The target was a single-stranded DNA-binding protein from Bacteroidota: MEIIGRVTKDAQVRKLKDGRELVAFSIAINDHYKTKSGEKREETTYINCSYWVNVKAAELIRKGGIVSLFGRIGLNAYKSMDGDFHAHLTFHVNAFKVIAQQKKGTAKEYQPVSAGADNDDLPF

The starting binder was a helical miniprotein of 87 residues: GLEAIFDYALDLLIVLEKESGSDRFRDLIENVVIPYFFAEDDGLSDRKIANLLGAGLQQIREAYVEERVNSPEAEAMMRELEAMIAQ

The predicted pose of the binder on its target:
Amino acid sequence: MEIIGRVTKDAQVRKLKDGRELVAFSIAINDHYKTKSGEKREETTYINCSYWVNVKAAELIRKGGIVSLFGRIGLNAYKSMDGDFHAHLTFHVNAFKVIAQQKKGTAKEYQPVSAGADNDDLPF
Amino acid sequence: GLEAIFDYALDLLIVLEKESGSDRFRDLIENVVIPYFFAEDDGLSDRKIANLLGAGLQQIREAYVEERVNSPEAEAMMRELEAMIAQ
């Protein structure tokens, strides 16, 4: 399964005591549509992503960047201690590509990268 | 601080994964600890973050019972984590 989204915060690394290194980040996927009354609406879906393959990915997965992720989607649903129900989408990343980076500024033009241009741990 | 709580939760899940042989505790690393790690960065109040961590601990405890883990070490760690969150 492939998903594409904008990185919401710089990726962070957690090194576990058993030597495993986890790269963690979140993406936003925006959907734009019109209601039957003609109102423009935007829905944003946030997905919490985990990548175990190479810690160097954290140097490439930065806030505002656009990424293509290959992996497995999941759902974590729970009841908080105050009794409210919560759910969030998760994504186990097997491979990724950085499609665009945000440099000195906000929005950046999307520039697609052809499939198979680079290995999964590096842009291009 | 919250960083120490996250690190301790990760250590607990490593112990549980090793002692149970179950992938469920690795899944809890990805599905529970990681999302709460990012909640700190979203500017949520410390009380809200503590509530999320308590829910995370509850999920770990439920998995511990369901997987029928018998680990005095993990039980001691769960009690310590609960005390850390309550502060």

The site lay mainly on the target's strands, from Arg14, Leu16 and Ala24 through Ser50 and His92 to Tyr78, with Lys17, Asp18 and Trp52 in adjoining loops. Binder helix 1 lay against target Arg14 and its neighbours, helix 2 crossed the strands, and helix 3 rested on target Tyr78. All structures and binding outcomes here were computed, not measured. Substitutions always refer to the binder.

The first candidate combined Asp11Glu and Gly54Ala, and its predicted affinity stayed level with that of the starting design. In helix 1, the longer glutamate kept the aspartate's salt bridge to target Lys17. In helix 3, alanine gave up only a faint contact with target Met81. Neither substitution was retained.

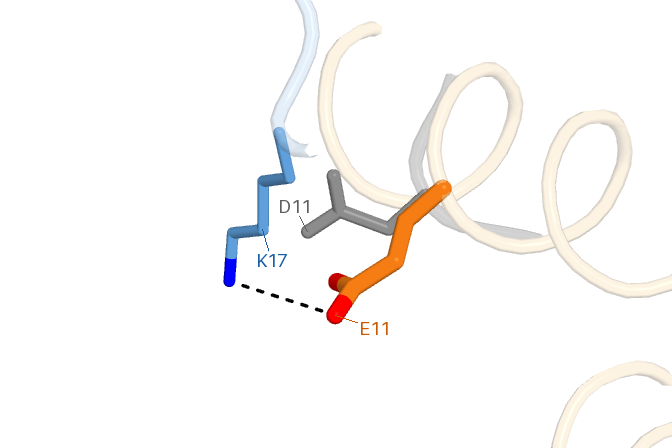
Asp11Glu is shown beside target Lys17, with the old side chain gray, the new one orange and target residues blue. Each close-up shows one of several predicted models, with close polar atoms joined by dashes; the text counts only contacts that most of the models share.

Relative to the starting design, Asn51Gln seemed in the model to leave complex formation unaffected. The helix 3 asparagine had only grazed target Met81 and Asp82, and the longer amide grazed Asp82 alone.

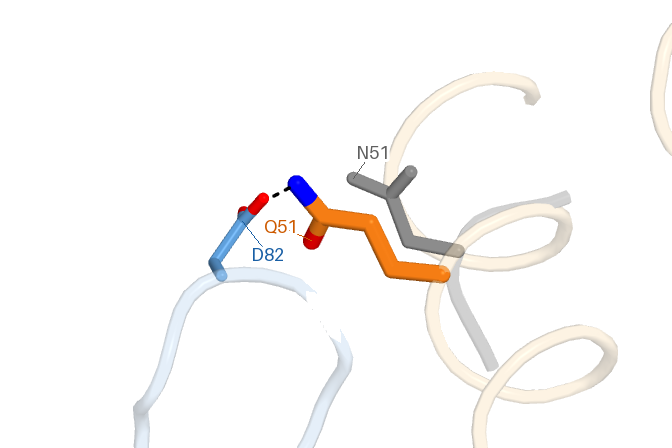
Asn51Gln is shown with target Asp82.

For Gln59Leu, the prediction was a loss of binding. The glutamine in helix 3 had packed against target Tyr78. Leucine removed an amide capable of hydrogen bonding, but the complex could not be placed reliably, so the cause remained uncertain.

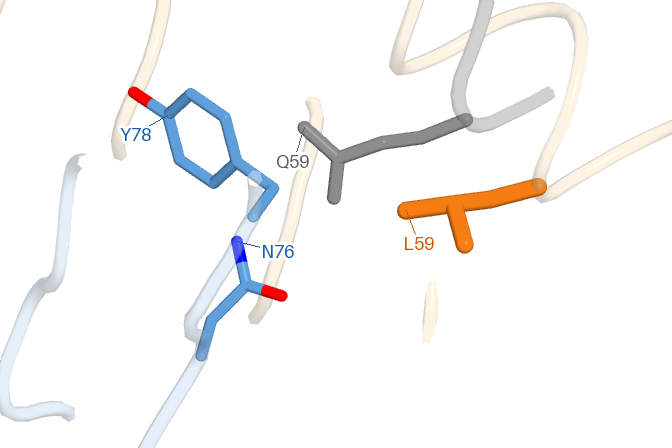
Gln59Leu is shown with target Asn76 and Tyr78.

Phe6Trp with Phe38Ala made predicted binding no different. Tryptophan in helix 1 lost a faint contact with target Arg14, while alanine in helix 2 gave up packing on target Ala24 and merely brushed Lys9. Binder Leu10 gained packing on target Leu16, which may have compensated.

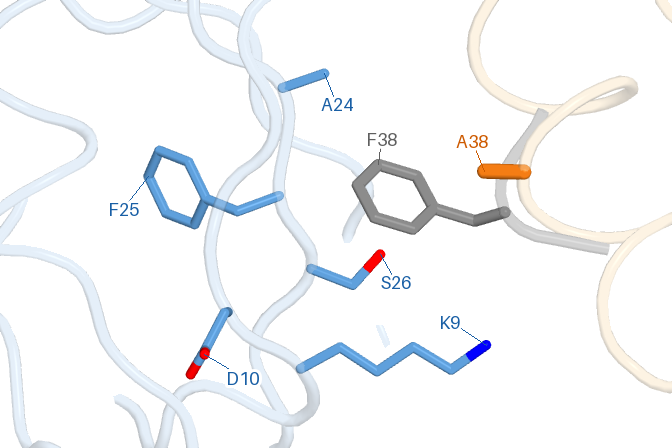
Phe38Ala is shown with target Lys9, Ala24, Phe25 and Ser26.

When Phe37Leu was introduced, predicted binding improved greatly. The helix 2 phenylalanine had packed on target Arg14, whereas leucine only skimmed Gln12, Arg14 and Ala24. Its own contacts therefore did not explain the gain. Elsewhere, binder Phe6 packed on target Arg14, binder Ile29 reached target Leu16, and binder Glu30 hydrogen-bonded to target Ser50. The smaller hydrophobic side chain may have let the helices settle more favorably. This candidate became the best design so far and the basis for subsequent substitutions.

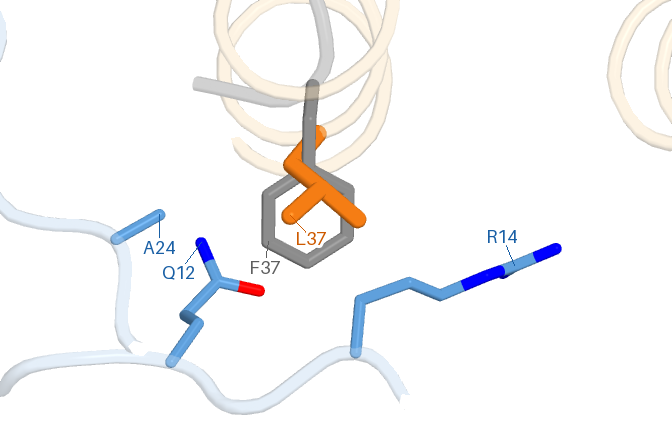
Phe37Leu is shown with target Gln12, Arg14 and Ala24.

With Ile29Val and Gln59Leu together, predicted affinity sank far below that of the best design so far. Isoleucine in helix 2 had packed on target Leu16 and Trp52, and valine, one carbon shorter, held neither. Position 59 touched target Asn76 and Tyr78 lightly before and after. Lost hydrophobic packing was a plausible cause, although Gln59Leu had already been unfavorable alone.

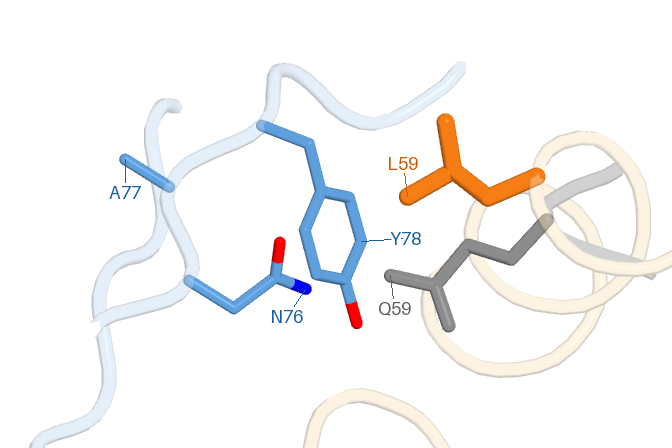
Gln59Leu is shown with target Asn76, Ala77 and Tyr78.

Relative to the best design so far, Gln58Arg appeared to leave modelled complex formation unchanged. The helix 3 glutamine had made no lasting contact, while arginine reached the backbone of target Lys79. That new hydrogen bond, perhaps offset by the cost of ordering a long side chain, did not earn the substitution a place.

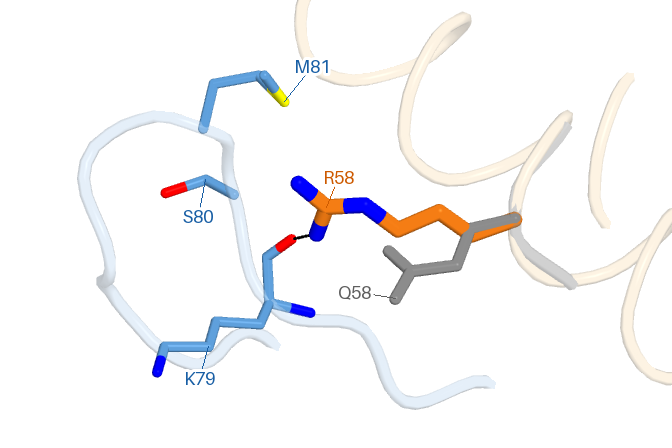
Gln58Arg is shown with target Lys79, Ser80 and Met81.

For Asp11Glu alone, the prediction was no change in binding. Both acids packed against target Lys17 and formed a salt bridge with it, suggesting that the flexible lysine accommodated either length.

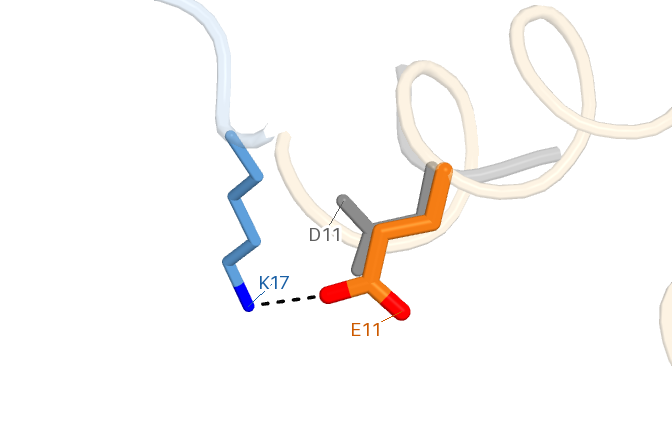
Asp11Glu is shown with target Lys17.

Asn51Asp made computed binding no different. The asparagine had no persistent contact in this background, whereas aspartate packed on target Ser80 and Met81 and hydrogen-bonded to the Met81 backbone. Binder Phe38 meanwhile lost its packing on target Asn48, and Asn51 was kept.

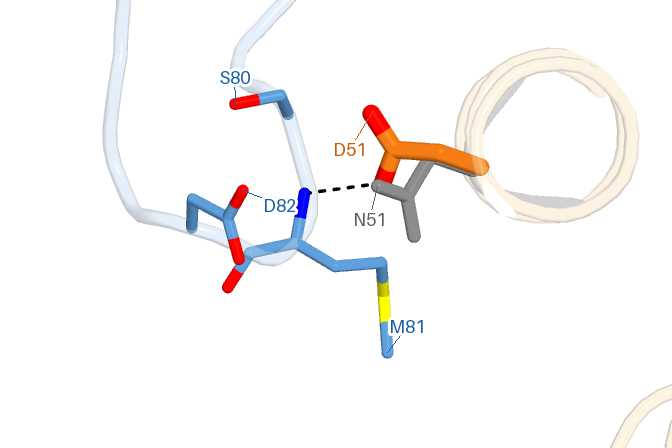
Asn51Asp is shown with target Ser80, Met81 and Asp82.

When Asp7Phe and Phe38Met were introduced, predicted binding weakened. Phenylalanine in helix 1 could not replace the aspartate's salt bridge to target Arg14. Methionine only brushed target Phe25, Ser26 and Asn48, where the ring of binder Phe38 had packed. Either loss could have been responsible.

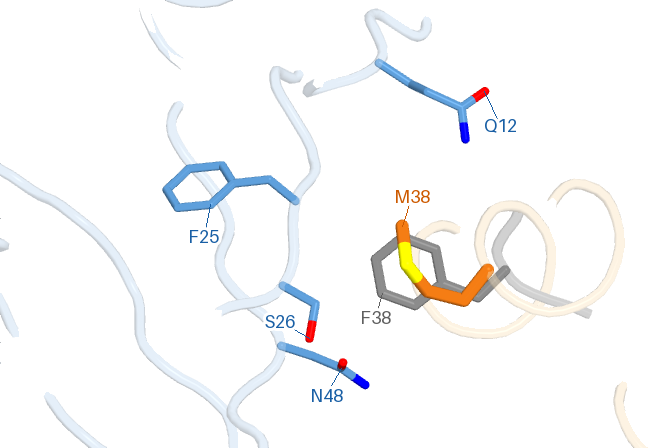
Phe38Met is shown with target Gln12, Phe25, Ser26 and Asn48.

The Asp23Glu candidate's predicted affinity stayed level with that of the best design so far. Neither acid at this helix 2 position made steady contact with the target, so the added length had little to act on.

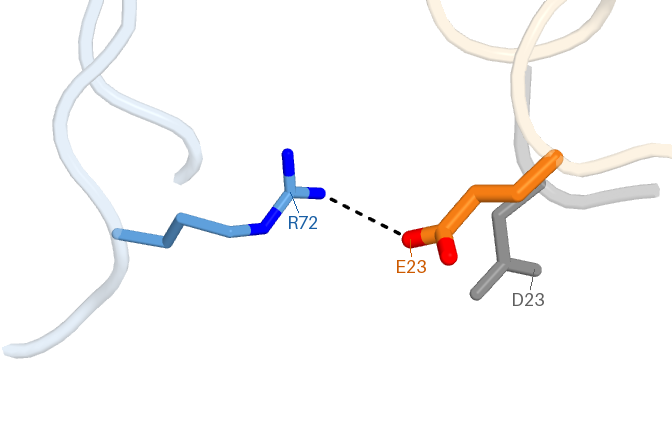
Asp23Glu is shown with target Arg72.

Ile34Ala with Ala55Glu seemed in the model to leave complex formation unaffected. In helix 2, alanine surrendered the isoleucine's packing on target Ala24, Asn48 and Ser50. In helix 3, glutamate kept contact with target Tyr78, reached Ser80 and Met81, and hydrogen-bonded to the Met81 backbone. A loss and a gain may have cancelled, and the pair was not retained.

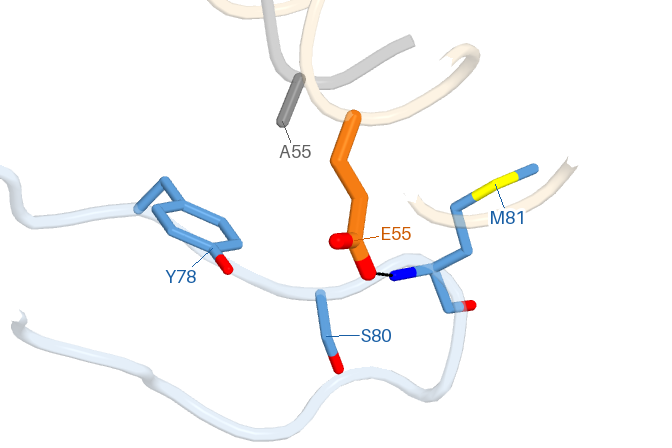
Ala55Glu is shown with target Tyr78, Ser80 and Met81.

For Glu30His with Val33Leu, the prediction was a large loss of binding. In helix 2, Glu30 had hydrogen-bonded to target Ser50, Trp52 and His92, and Val33 had packed on target Arg14 and Leu22. No dependable arrangement of the complex emerged. Histidine may have broken the polar network, or leucine may have crowded the interface.

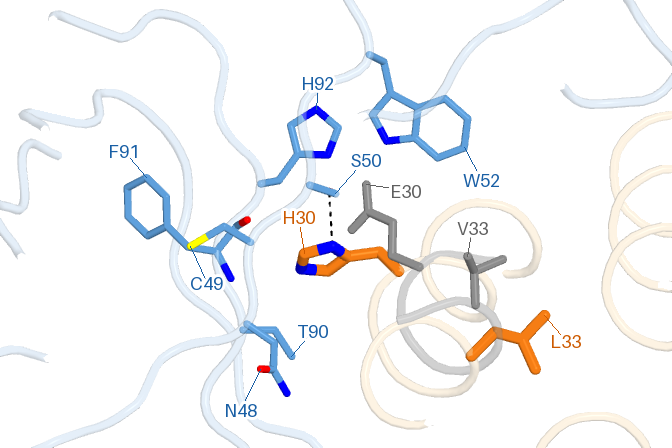
Glu30His and Val33Leu are shown with target Asn48, Ser50, Trp52 and His92.

Glu17Gln with Leu37Lys made predicted binding much weaker. In helix 1, glutamine relieved a like-charge approach to target Asp18 but reduced the salt bridge with target Arg20 to a hydrogen bond. Lysine made no steady contact and put positive charge where leucine had lain near target Arg14. Both changes plausibly worsened the match to a basic surface.

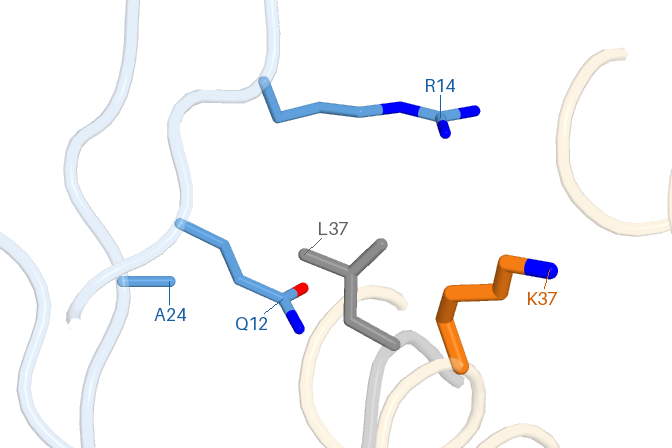
Leu37Lys is shown with target Gln12, Arg14 and Ala24.

When Ile14Arg was introduced, predicted binding weakened greatly. The helix 1 isoleucine had packed on target Leu16 and Asp18. The new complex was too uncertain to interpret, but a bulky cation might have been poorly suited to the vicinity of target Lys17 and Arg20.

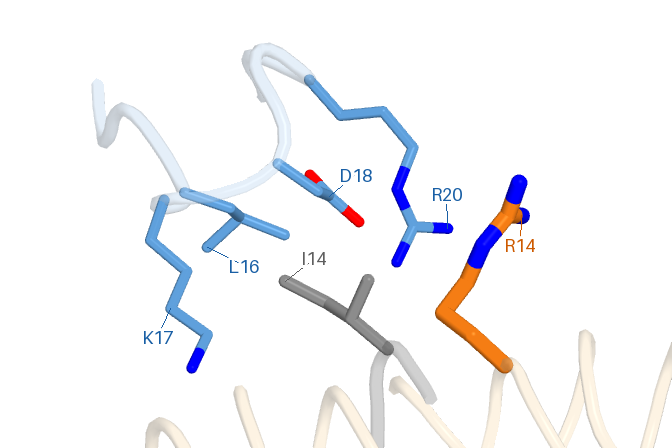
Ile14Arg is shown with target Leu16, Lys17, Asp18 and Arg20.

With Glu30Ser and Val33Ile, predicted affinity fell below that of the best design so far. The short serine lost the glutamate's hydrogen bonds and only grazed target Ser50 and Trp52. Isoleucine preserved the packing on target Arg14 and Leu22. The contacts pointed toward position 30, although neither substitution was tested alone.

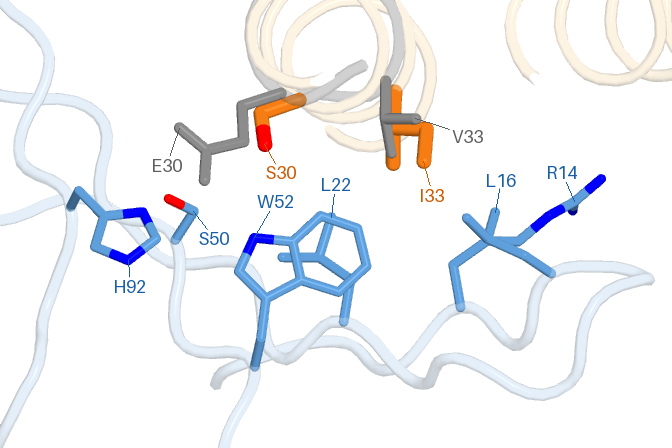
Glu30Ser and Val33Ile are shown with target Arg14, Leu22, Ser50, Trp52 and His92.

Relative to the best design so far, Leu37Arg with Phe38Leu strongly disfavored complex formation in the model. Arginine pressed its positive charge close to target Arg14, which also lost its salt bridge with binder Asp7. At position 38, packing shifted from target Ser26 and Asn48 toward Gln12 and Ala24. Repulsion was a likely contributor, consistent with the Leu37Lys candidate.

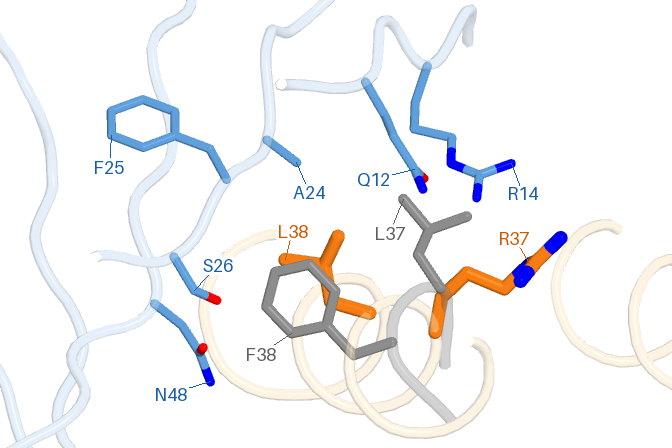
Leu37Arg and Phe38Leu are shown with target Gln12, Arg14, Ala24, Phe25, Ser26 and Asn48.

For Ile14Glu with Pro35Gln, the prediction was a gain in binding. Glutamate kept the packing on target Leu16 and added hydrogen bonds to the backbone of target Lys17 and Asp18, despite approaching the Asp18 charge. In helix 2, proline had only brushed target Asn76, whereas glutamine packed on target Tyr78 and may also have steadied the helix. The contributions could not be separated, and both substitutions were retained.

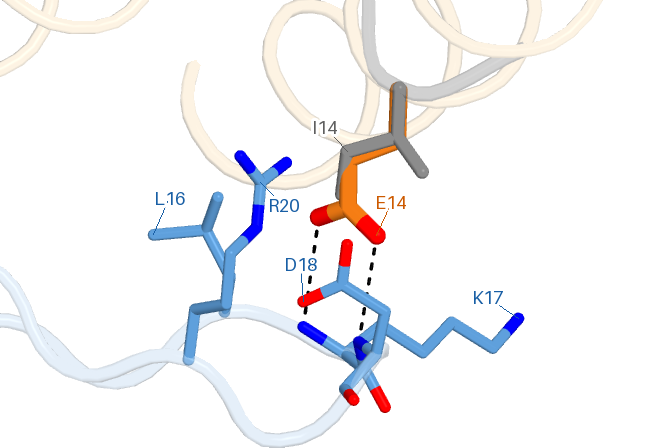
Ile14Glu is shown with target Leu16, Lys17, Asp18 and Arg20.

This candidate was the best overall. It carried Ile14Glu, Pro35Gln and Phe37Leu, had a confidently modelled interface, and was predicted to bind far better than the starting design: GLEAIFDYALDLLEVLEKESGSDRFRDLIENVVIQYLFAEDDGLSDRKIANLLGAGLQQIREAYVEERVNSPEAEAMMRELEAMIAQ

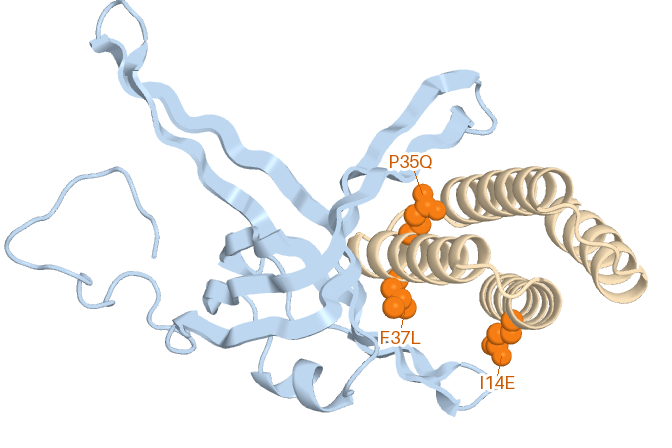
The final complex is shown with the target pale blue, the binder pale orange and the side chains that differ from the start as orange spheres.

For this target, the predictions favored acidic side chains on helix 1, with Asp7 facing target Arg14, either acid at position 11 beside target Lys17, Glu14 against the loop backbone, and Glu17 facing target Arg20. On helix 2, they favored Glu30 hydrogen-bonding to target Trp52 and His92, flanked by hydrophobic Ile29 and Val33, with Gln35 and Phe38 packing nearby. The clearest single gain came from leucine in place of phenylalanine at position 37. On helix 3, Leu52, Ala55 and Gln59 lay against target Tyr78, while extra hydrogen bonds to the neighbouring target backbone brought no net benefit.

The predictions disfavored arginine at binder position 14 and leucine at 59. They also argued against positive charge at 37, shortening Ile29, and replacing Asp7, Glu17 or Glu30, although that evidence came only from paired substitutions.